Target, a flavodoxin family protein from Alteromonadales: MIKTAIILGSARSDGNTAKLVERVASTLSADVFDLNTYRVLPFDYCGSADDDFRVLSSQLLDYHRLIFATPMYWYSASAQMKAFLDRLTDFLREEKDKGRQLRGKHGLLLATGASQAPAPCFEQMFTLTFKYLGMTDEGMLYCDCSNGFDNTTHNVIIDRYLAQLSTEMSVNKSACV

Starting design, a 73-residue minibinder: SPENQREIAELQRQLAVSEARVDRLEAQLSQAKADLLANDTPENRERVASLAEQLNIAYKIDWALEVAIDERQ

In silico complex, binder last:
């Protein structure tokens, strides 16, 4: 199995996105990094804060797949997720050796929202971010949670997506013997 | 391929130019920060802020060139 981390950026650690993350993490044996438990200060042109972003970002480099999990707020990522994404600028600058380690990792967007489908600009923000970082884009899993997260409705969609993801990895890998 | 090799060569030339600009801006920012530490004036604060922003843009350009080269290899 690909070593997978899920970066959870949500206003609530027990909301719809957190429930989706728990479900996906169980299937992928992924480690969950809840941004609510880390102090990540805004990006600063004149020098990034020595805060929890340094430790968190170093830990994430040990994973081959990074899943970015966020609700769609105002057609975009949550404030918690956006602060984390802005701090990735450190990887282009003083932490560039670490930034180069992102190249070739797999990126995946995991999202919830209050509409049947996300706004195209929401997914495009992550697609462009993964491309810019040199990551392999594995797409998005979006759950319509207008009626809350629901095992009956959402498990079918989640299981189908994860099965497809596993099949694509098998086709793209050399056989292990 | 021959076309990929020509594209990589041009990107490498652009990268060398970009890295020289990054080096110049890093040196200028380092000096501006020292000047500010020695004499905290509005002019010195503005110079640090302006150079920091210019350097951030230069880093983004430099990074994009590196990824473009990597994608063609």
């Amino acid at each position: 199995m690909i070593k997978t981390a899920i970066i959870l950026g949500s206003a609530r650690s027990d909301g719809n996105t957190a429930k989706l993350v728990e479900r996906v993490a169980s299937t992928l044996s992924a480690d969950v990094f809840d941004l609510n438990t880390y102090r990540v200060l805004p990006f600063d042109y004149c020098g990034s804060a020595d805060d929890d972003f340094r430790v968190l970002s170093s830990q994430l480099l040990d994973y081959h797949r990074l899943i970015f999990a966020t609700p769609m707020y105002w057609y975009s990522a949550s404030a918690q997720m956006k602060a984390f994404l802005d701090r990735l600028t450190d990887f282009l600058r003083e932490e560039k050796d670490k930034g180069r380690q992102l190249r070739g990792k797999h990126g995946l967007l995991l999202a919830t929202g209050a509409s049947q489908a996300p706004a195209p600009c929401f997914e495009q923000m992550f697609t462009l971010t993964f491309k810019y970082l040199g990551m392999t884009d594995e797409g998005m899993l979006y759950c319509d949670c207008s009626n809350g997260f629901d095992n009956t409705t959402h498990n079918v969609i989640i299981d189908r997506y994860l099965a497809q993801l596993s099949t694509e990895m098998s086709v793209n890998k050399s056989a292990c013997v | 391929s021959p076309e990929n090799q020509r594209e990589i060569a041009e990107l490498q030339r652009q990268l060398a130019v970009s890295e020289a600009r990054v080096d110049r801006l890093e040196a200028q920012l380092s000096q501006a920060k020292a000047d500010l530490l020695a004499n905290d004036t509005p002019e010195n604060r503005e110079r640090v802020a302006s150079l920091a922003e210019q350097l951030n843009i230069a880093y983004k350009i430099d990074w994009a060139l590196e990824v473009a080269i990597d994608e063609r290899q």

The site combines a target loop carrying F43, Y45 and C46 with a patch where L92, Y132 and L133 lie beside the positively charged K96, R100 and R103. The binder meets it mainly through its second helix: A52, E53 and N56 face the loop, Y59 rests on target R93, W63 lies across the patch, and D62 and E66 pair with its charges. All structures and binding effects here are computed and would need experiments to confirm them. Substitutions always refer to the binder.

The first design carries E66D+E71D, and its predicted affinity falls sharply. In the starting design, binder E66 forms salt bridges with target K96, R100 and R103, while E71 only grazes target K131. Aspartate keeps the charge but is a carbon shorter, so reach may matter. The variant has no reliable modelled pose, however, and neither substitution can be singled out.

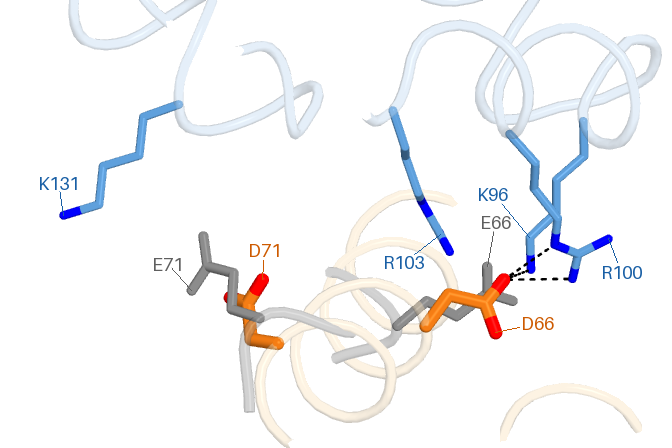
E66D+E71D near target K96, R100, R103 and K131, with old side chains gray, new ones orange and target residues blue. Dashes in these pictures mark polar contacts in a single prediction; the text goes by what most predictions agree on, which may be fewer bonds.

K60H+V67I, also made from the starting design, ranks better. Histidine keeps the backbone hydrogen bond to target Y132, adds another hydrogen bond to that residue and packs against target L92. The larger isoleucine settles against target R103, which valine only brushed. Elsewhere, binder N56 gains a hydrogen bond to target R93, and binder D62 loses its salt bridge to target K96. A closer fit probably outweighs that loss, and both substitutions are carried forward.

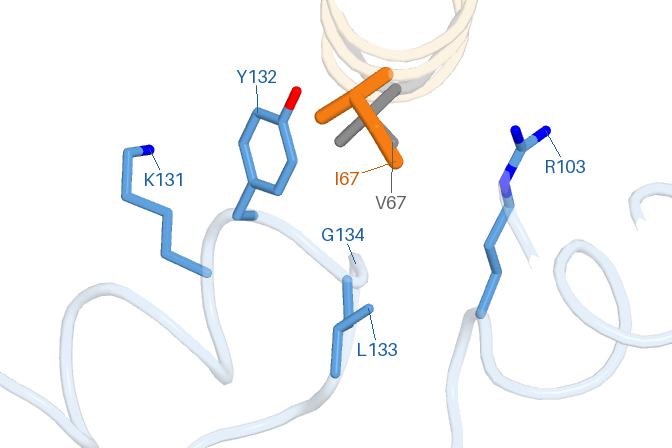
V67I with target R103, K131, Y132, L133 and G134.

With K33F+Y59W, predicted affinity falls. K33, on the binder's first helix, donated a hydrogen bond to the backbone of target C46, whereas phenylalanine can only lie against that residue. Tryptophan at 59 rests on target R93 as tyrosine did, and the bond from binder N56 to R93 disappears. The added bulk seems not to repay the lost hydrogen bonds.

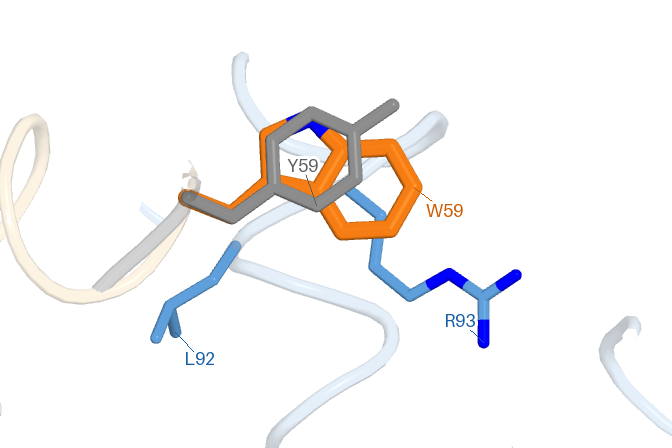
Y59W beside target L92 and R93.

The calculation favors E53F+N56Y. Phenylalanine keeps position 53 against target Y45. Tyrosine at 56 gives up the hydrogen bond to target R93, but retains target F43 and Y45 and extends to T89. Rings plausibly cover this aromatic loop better than the polar side chains they replace. The pair joins the best design so far.

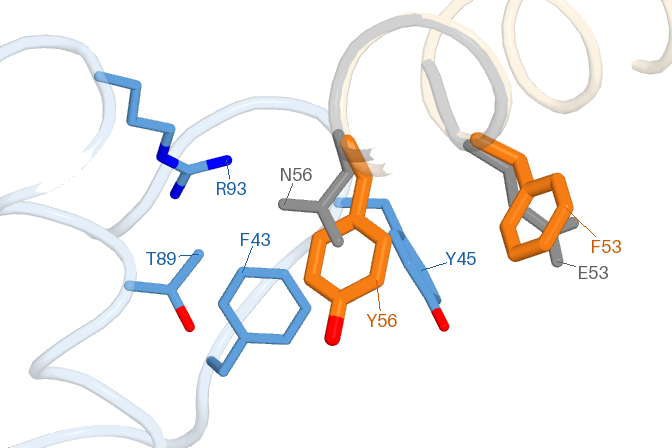
E53F+N56Y with target F43, Y45, T89 and R93.

Y59K+E66H is far inferior by the score. Binder Y59 had packed against target L92 and R93, and binder E66 had paired with the basic cluster of K96, R100 and R103. Adding a positive charge and removing a negative one probably suits this surface poorly, though there is no dependable pose to check.

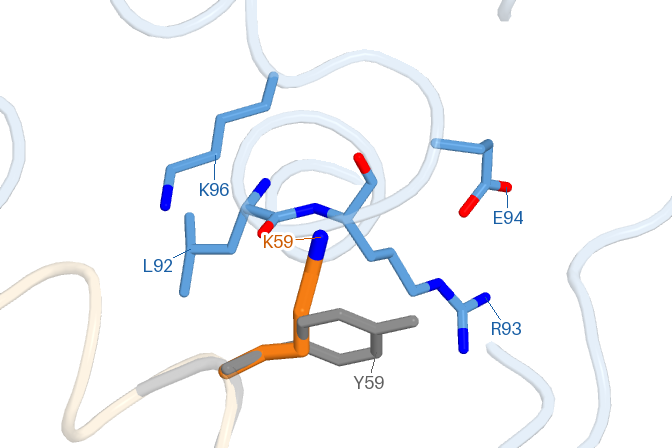
Y59K laid onto the earlier design's pose, near target L92, R93, E94 and K96.

Y59I+E66L leaves predicted affinity about level. Isoleucine preserves the packing on target L92 and R93, while leucine trades the salt bridges at 66 for nonpolar contact with target R100. Meanwhile, binder E19 pairs with R100, and binder V22 and D23 engage R93. These contacts may make up for the loss, so glutamate at 66 is replaceable in at least one setting. The best design so far is unchanged.

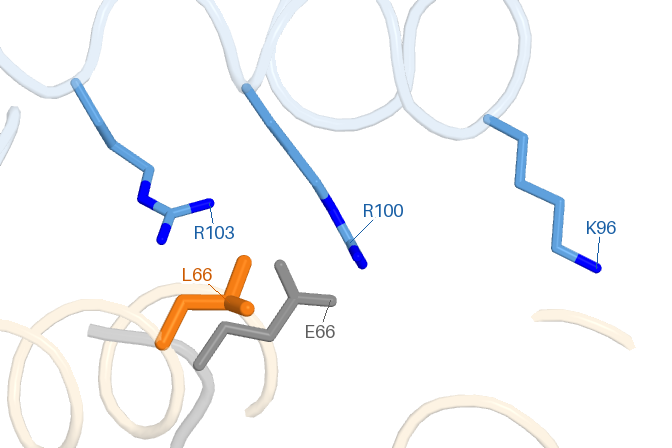
E66L facing target K96, R100 and R103.

Y56F+E66W ranks much worse. Phenylalanine keeps the same target neighbours as tyrosine, namely F43, Y45 and T89. Tryptophan lies against target R100 and R103 but cannot balance their charge, and binder W63 loses touch with target K96 and R103. Binder E19 again pairs with R100, so that bridge alone is evidently no remedy. The contacts point more to position 66 than to 56.

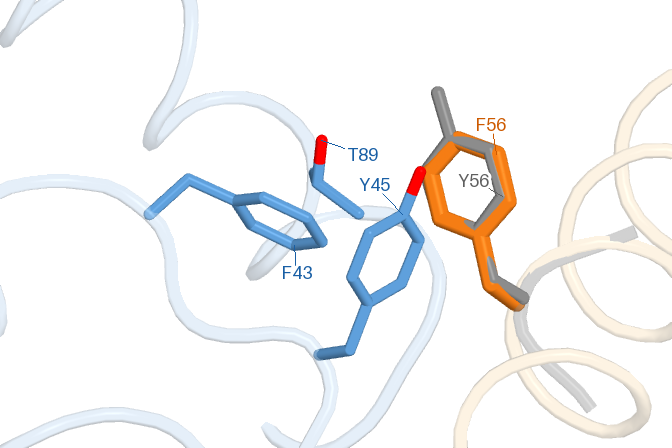
Y56F among target F43, Y45 and T89.

Predicted affinity rises with D70F+E71W, near the end of the binder's second helix. D70 had no lasting partner, whereas phenylalanine packs on target R103 and G134. Tryptophan exchanges the salt bridge that E71 had formed with target K131 for a hydrogen bond to its backbone, and covers K131, G134 and M135. Binder I67 now reaches target Y132 and L133, and binder D62 regains target K96. Since glycine has no side chain, G134 probably offers room for rings to lie close. Both substitutions are kept.

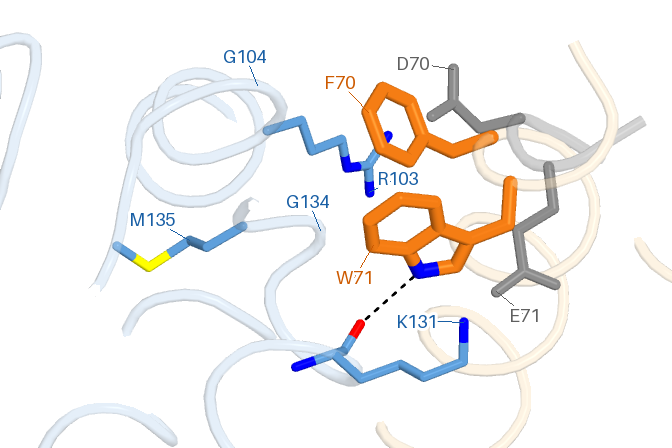
D70F+E71W with target R103, G104, K131, G134 and M135.

V48G+Y56R is disfavored by the calculation. Arginine still packs on target F43 and Y45 and finds a salt bridge with E94, but it loses T89 and sits near the like charge of R93. Glycine removes a faint contact with target C46 and may loosen the helix. The hydrogen bond from binder K33 to C46 also goes, as does the packing of binder A52 on Y45, suggesting a poorer fit along the loop.

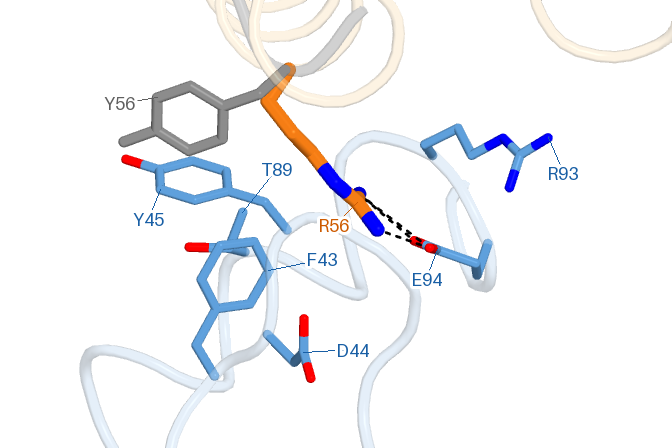
Y56R with target F43, D44, Y45, T89, R93 and E94.

For Y59R+E66W, predicted affinity drops steeply. A positive side chain replaces the ring that lay on target L92 and R93, and the acid that paired with the target's basic cluster is gone. As with Y59K+E66H, charge mismatch is a reasonable guess, but the pose is too uncertain to interpret.

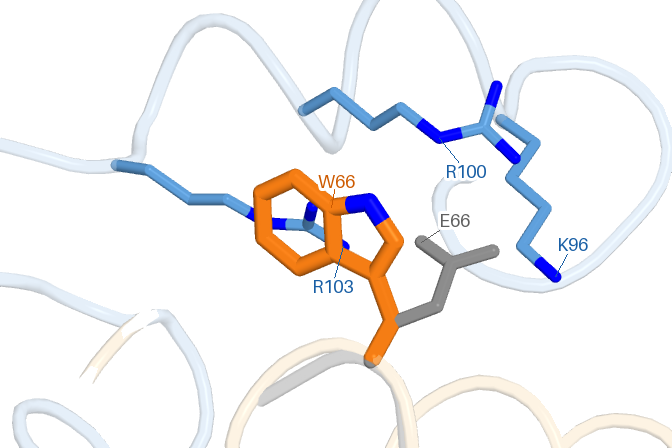
E66W laid onto the earlier design's pose, near target K96, R100 and R103.

Y59F+I67F ranks far below the best design so far. Phenylalanine at 59 keeps tyrosine's contacts. At 67, the ring leaves target R103, Y132 and L133, where isoleucine sat, and moves onto G134. Binder F70 loses G134, binder W63 loses R103, and the bridge from binder D62 to target K96 breaks. A rigid ring at 67 appears to crowd its neighbours.

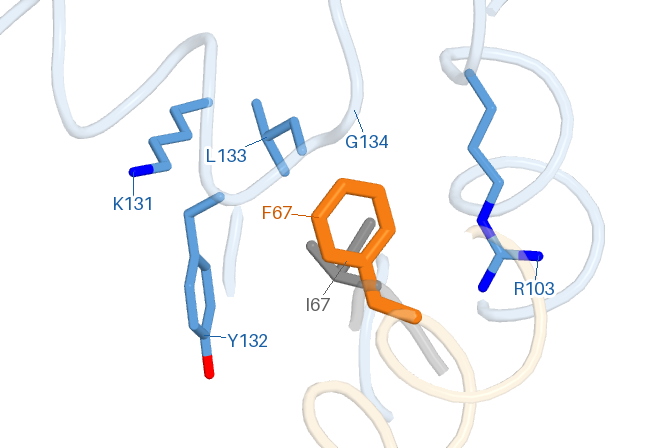
I67F with target R103, K131, Y132, L133 and G134.

The calculation strongly disfavors E66V+F70H. Histidine keeps position 70 against target R103 and G134 and even adds a hydrogen bond to the G134 backbone. Valine, short and uncharged, hardly reaches target R100 and R103, and binder W63 loses K96 and R103. Weakening the centre of the interface probably costs more than the new bond returns.

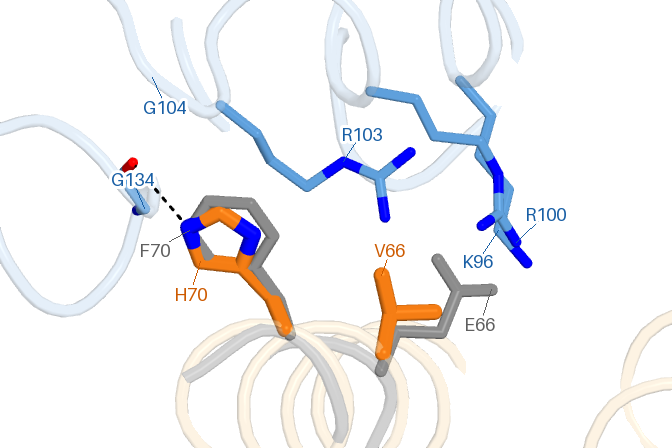
E66V+F70H with target K96, R100, R103, G104 and G134.

Y56F+E66R is inferior by the score. Position 56 again keeps its contacts, while arginine puts positive charge near target K96 and R100, and binder W63 loses K96, R100 and R103. The arginine does pack against V177 at the target's C-terminus and bond to its backbone, and binder I69 and F70 touch target V177 and K173, respectively. These gains may explain why reversing the charge is not more costly.

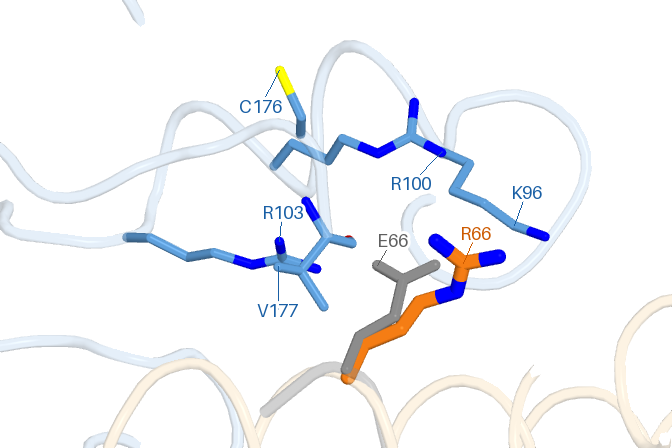
E66R with target K96, R100, R103, C176 and V177.

F53E+E66H brings a large fall in predicted affinity. The restored glutamate at 53 still lies on target Y45, but histidine at 66 only skims target R103. The salt bridges from 66 vanish, as does the one from binder D62 to target K96, and binder W63 loses K96 and R100. Mostly neutral histidine seems a poor partner for this cluster, although losing the ring at 53 may contribute.

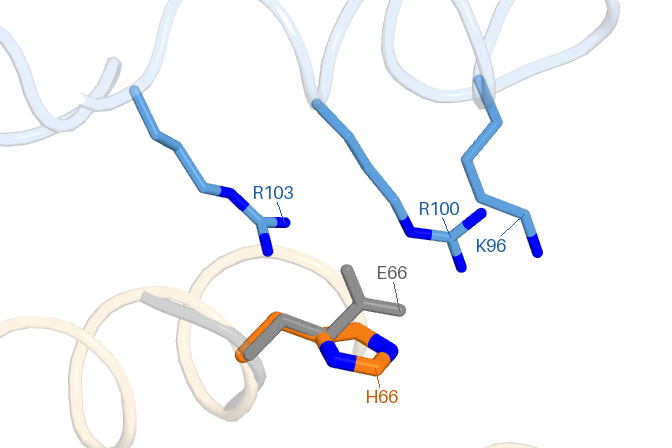
E66H facing target K96, R100 and R103.

F53V+Y59F ranks about the same as the best design so far and is not adopted. Valine still packs on target Y45, and phenylalanine on target L92 and R93. Neither the ring at 53 nor the hydroxyl at 59 looks essential, which suggests that I67F caused most of the loss in Y59F+I67F.

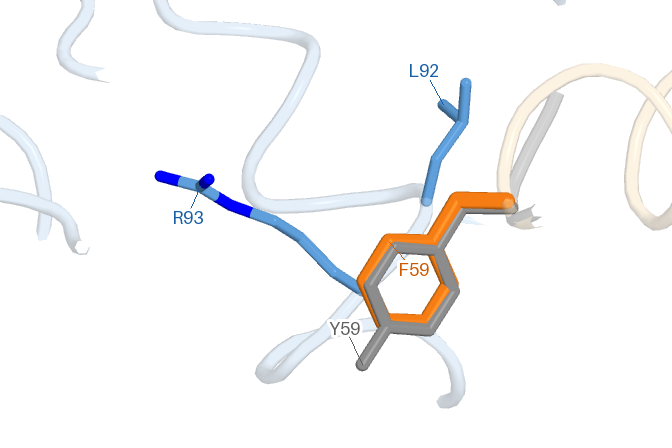
Y59F beside target L92 and R93.

E66Y+I67M is markedly inferior by the score. Tyrosine packs on target R100 and R103 and hydrogen-bonds to R103, but forms no salt bridge. Flexible methionine keeps R103 while losing target Y132 and L133. Binder H60 loses its backbone hydrogen bond to Y132, and binder W63 loses K96 and R103, so both charge pairing and fit seem to suffer.

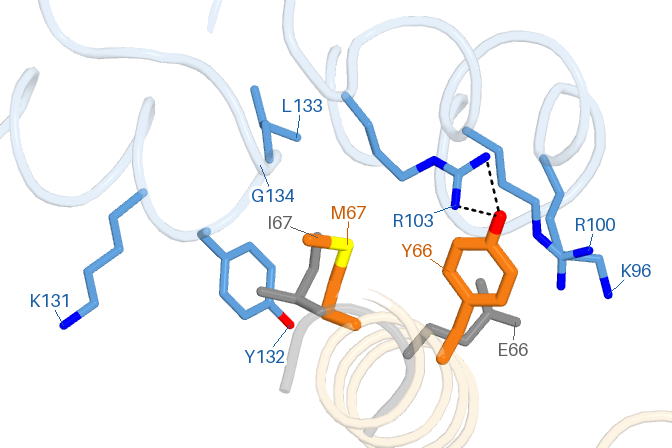
E66Y+I67M with target K96, R100, R103, K131, Y132, L133 and G134.

The best design overall combines E53F+N56Y+K60H+V67I+D70F+E71W. It ranks far better than the starting design, and its interface is predicted with confidence.

Final design: SPENQREIAELQRQLAVSEARVDRLEAQLSQAKADLLANDTPENRERVASLAFQLYIAYHIDWALEIAIFWRQ

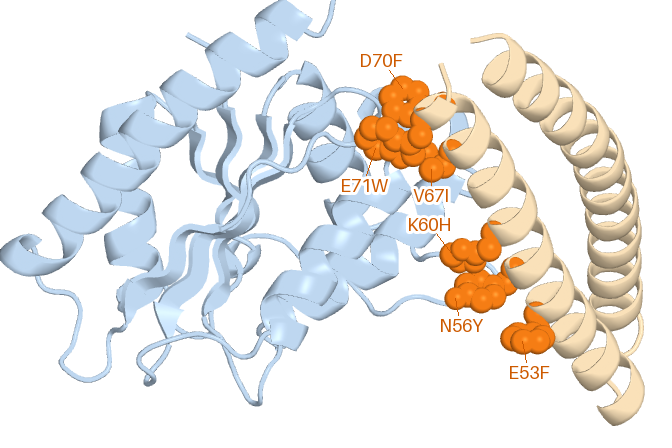
The final complex, with the target pale blue, the binder pale orange and side chains that differ from the start as orange spheres.

The predictions favor a helix with aromatic side chains at both ends of the site and acids facing the basic cluster. At the centre, binder W63, never itself varied, spans target L92, K96, G99, R100, R103 and Y132 and bonds to the Y132 backbone. Beside it, binder D62 and E66 supply negative charge, H60 hydrogen-bonds to Y132, and branched I67 fits among R103, Y132 and L133. Toward target F43, Y45 and C46, the favored binder has a ring at 56, a nonpolar residue at 53 and the K33 hydrogen bond. Position 59 accepts tyrosine, phenylalanine or isoleucine over target L92 and R93. At the other end, binder F70 and W71 cover the surface around target G134.

Because substitutions came in pairs, the lessons for single positions are inferences. The calculations argue against positive charge at 56, 59 or 66, against phenylalanine or methionine at 67, and against giving up E66, whose replacement broke even only in Y59I+E66L, where the first helix gained contacts.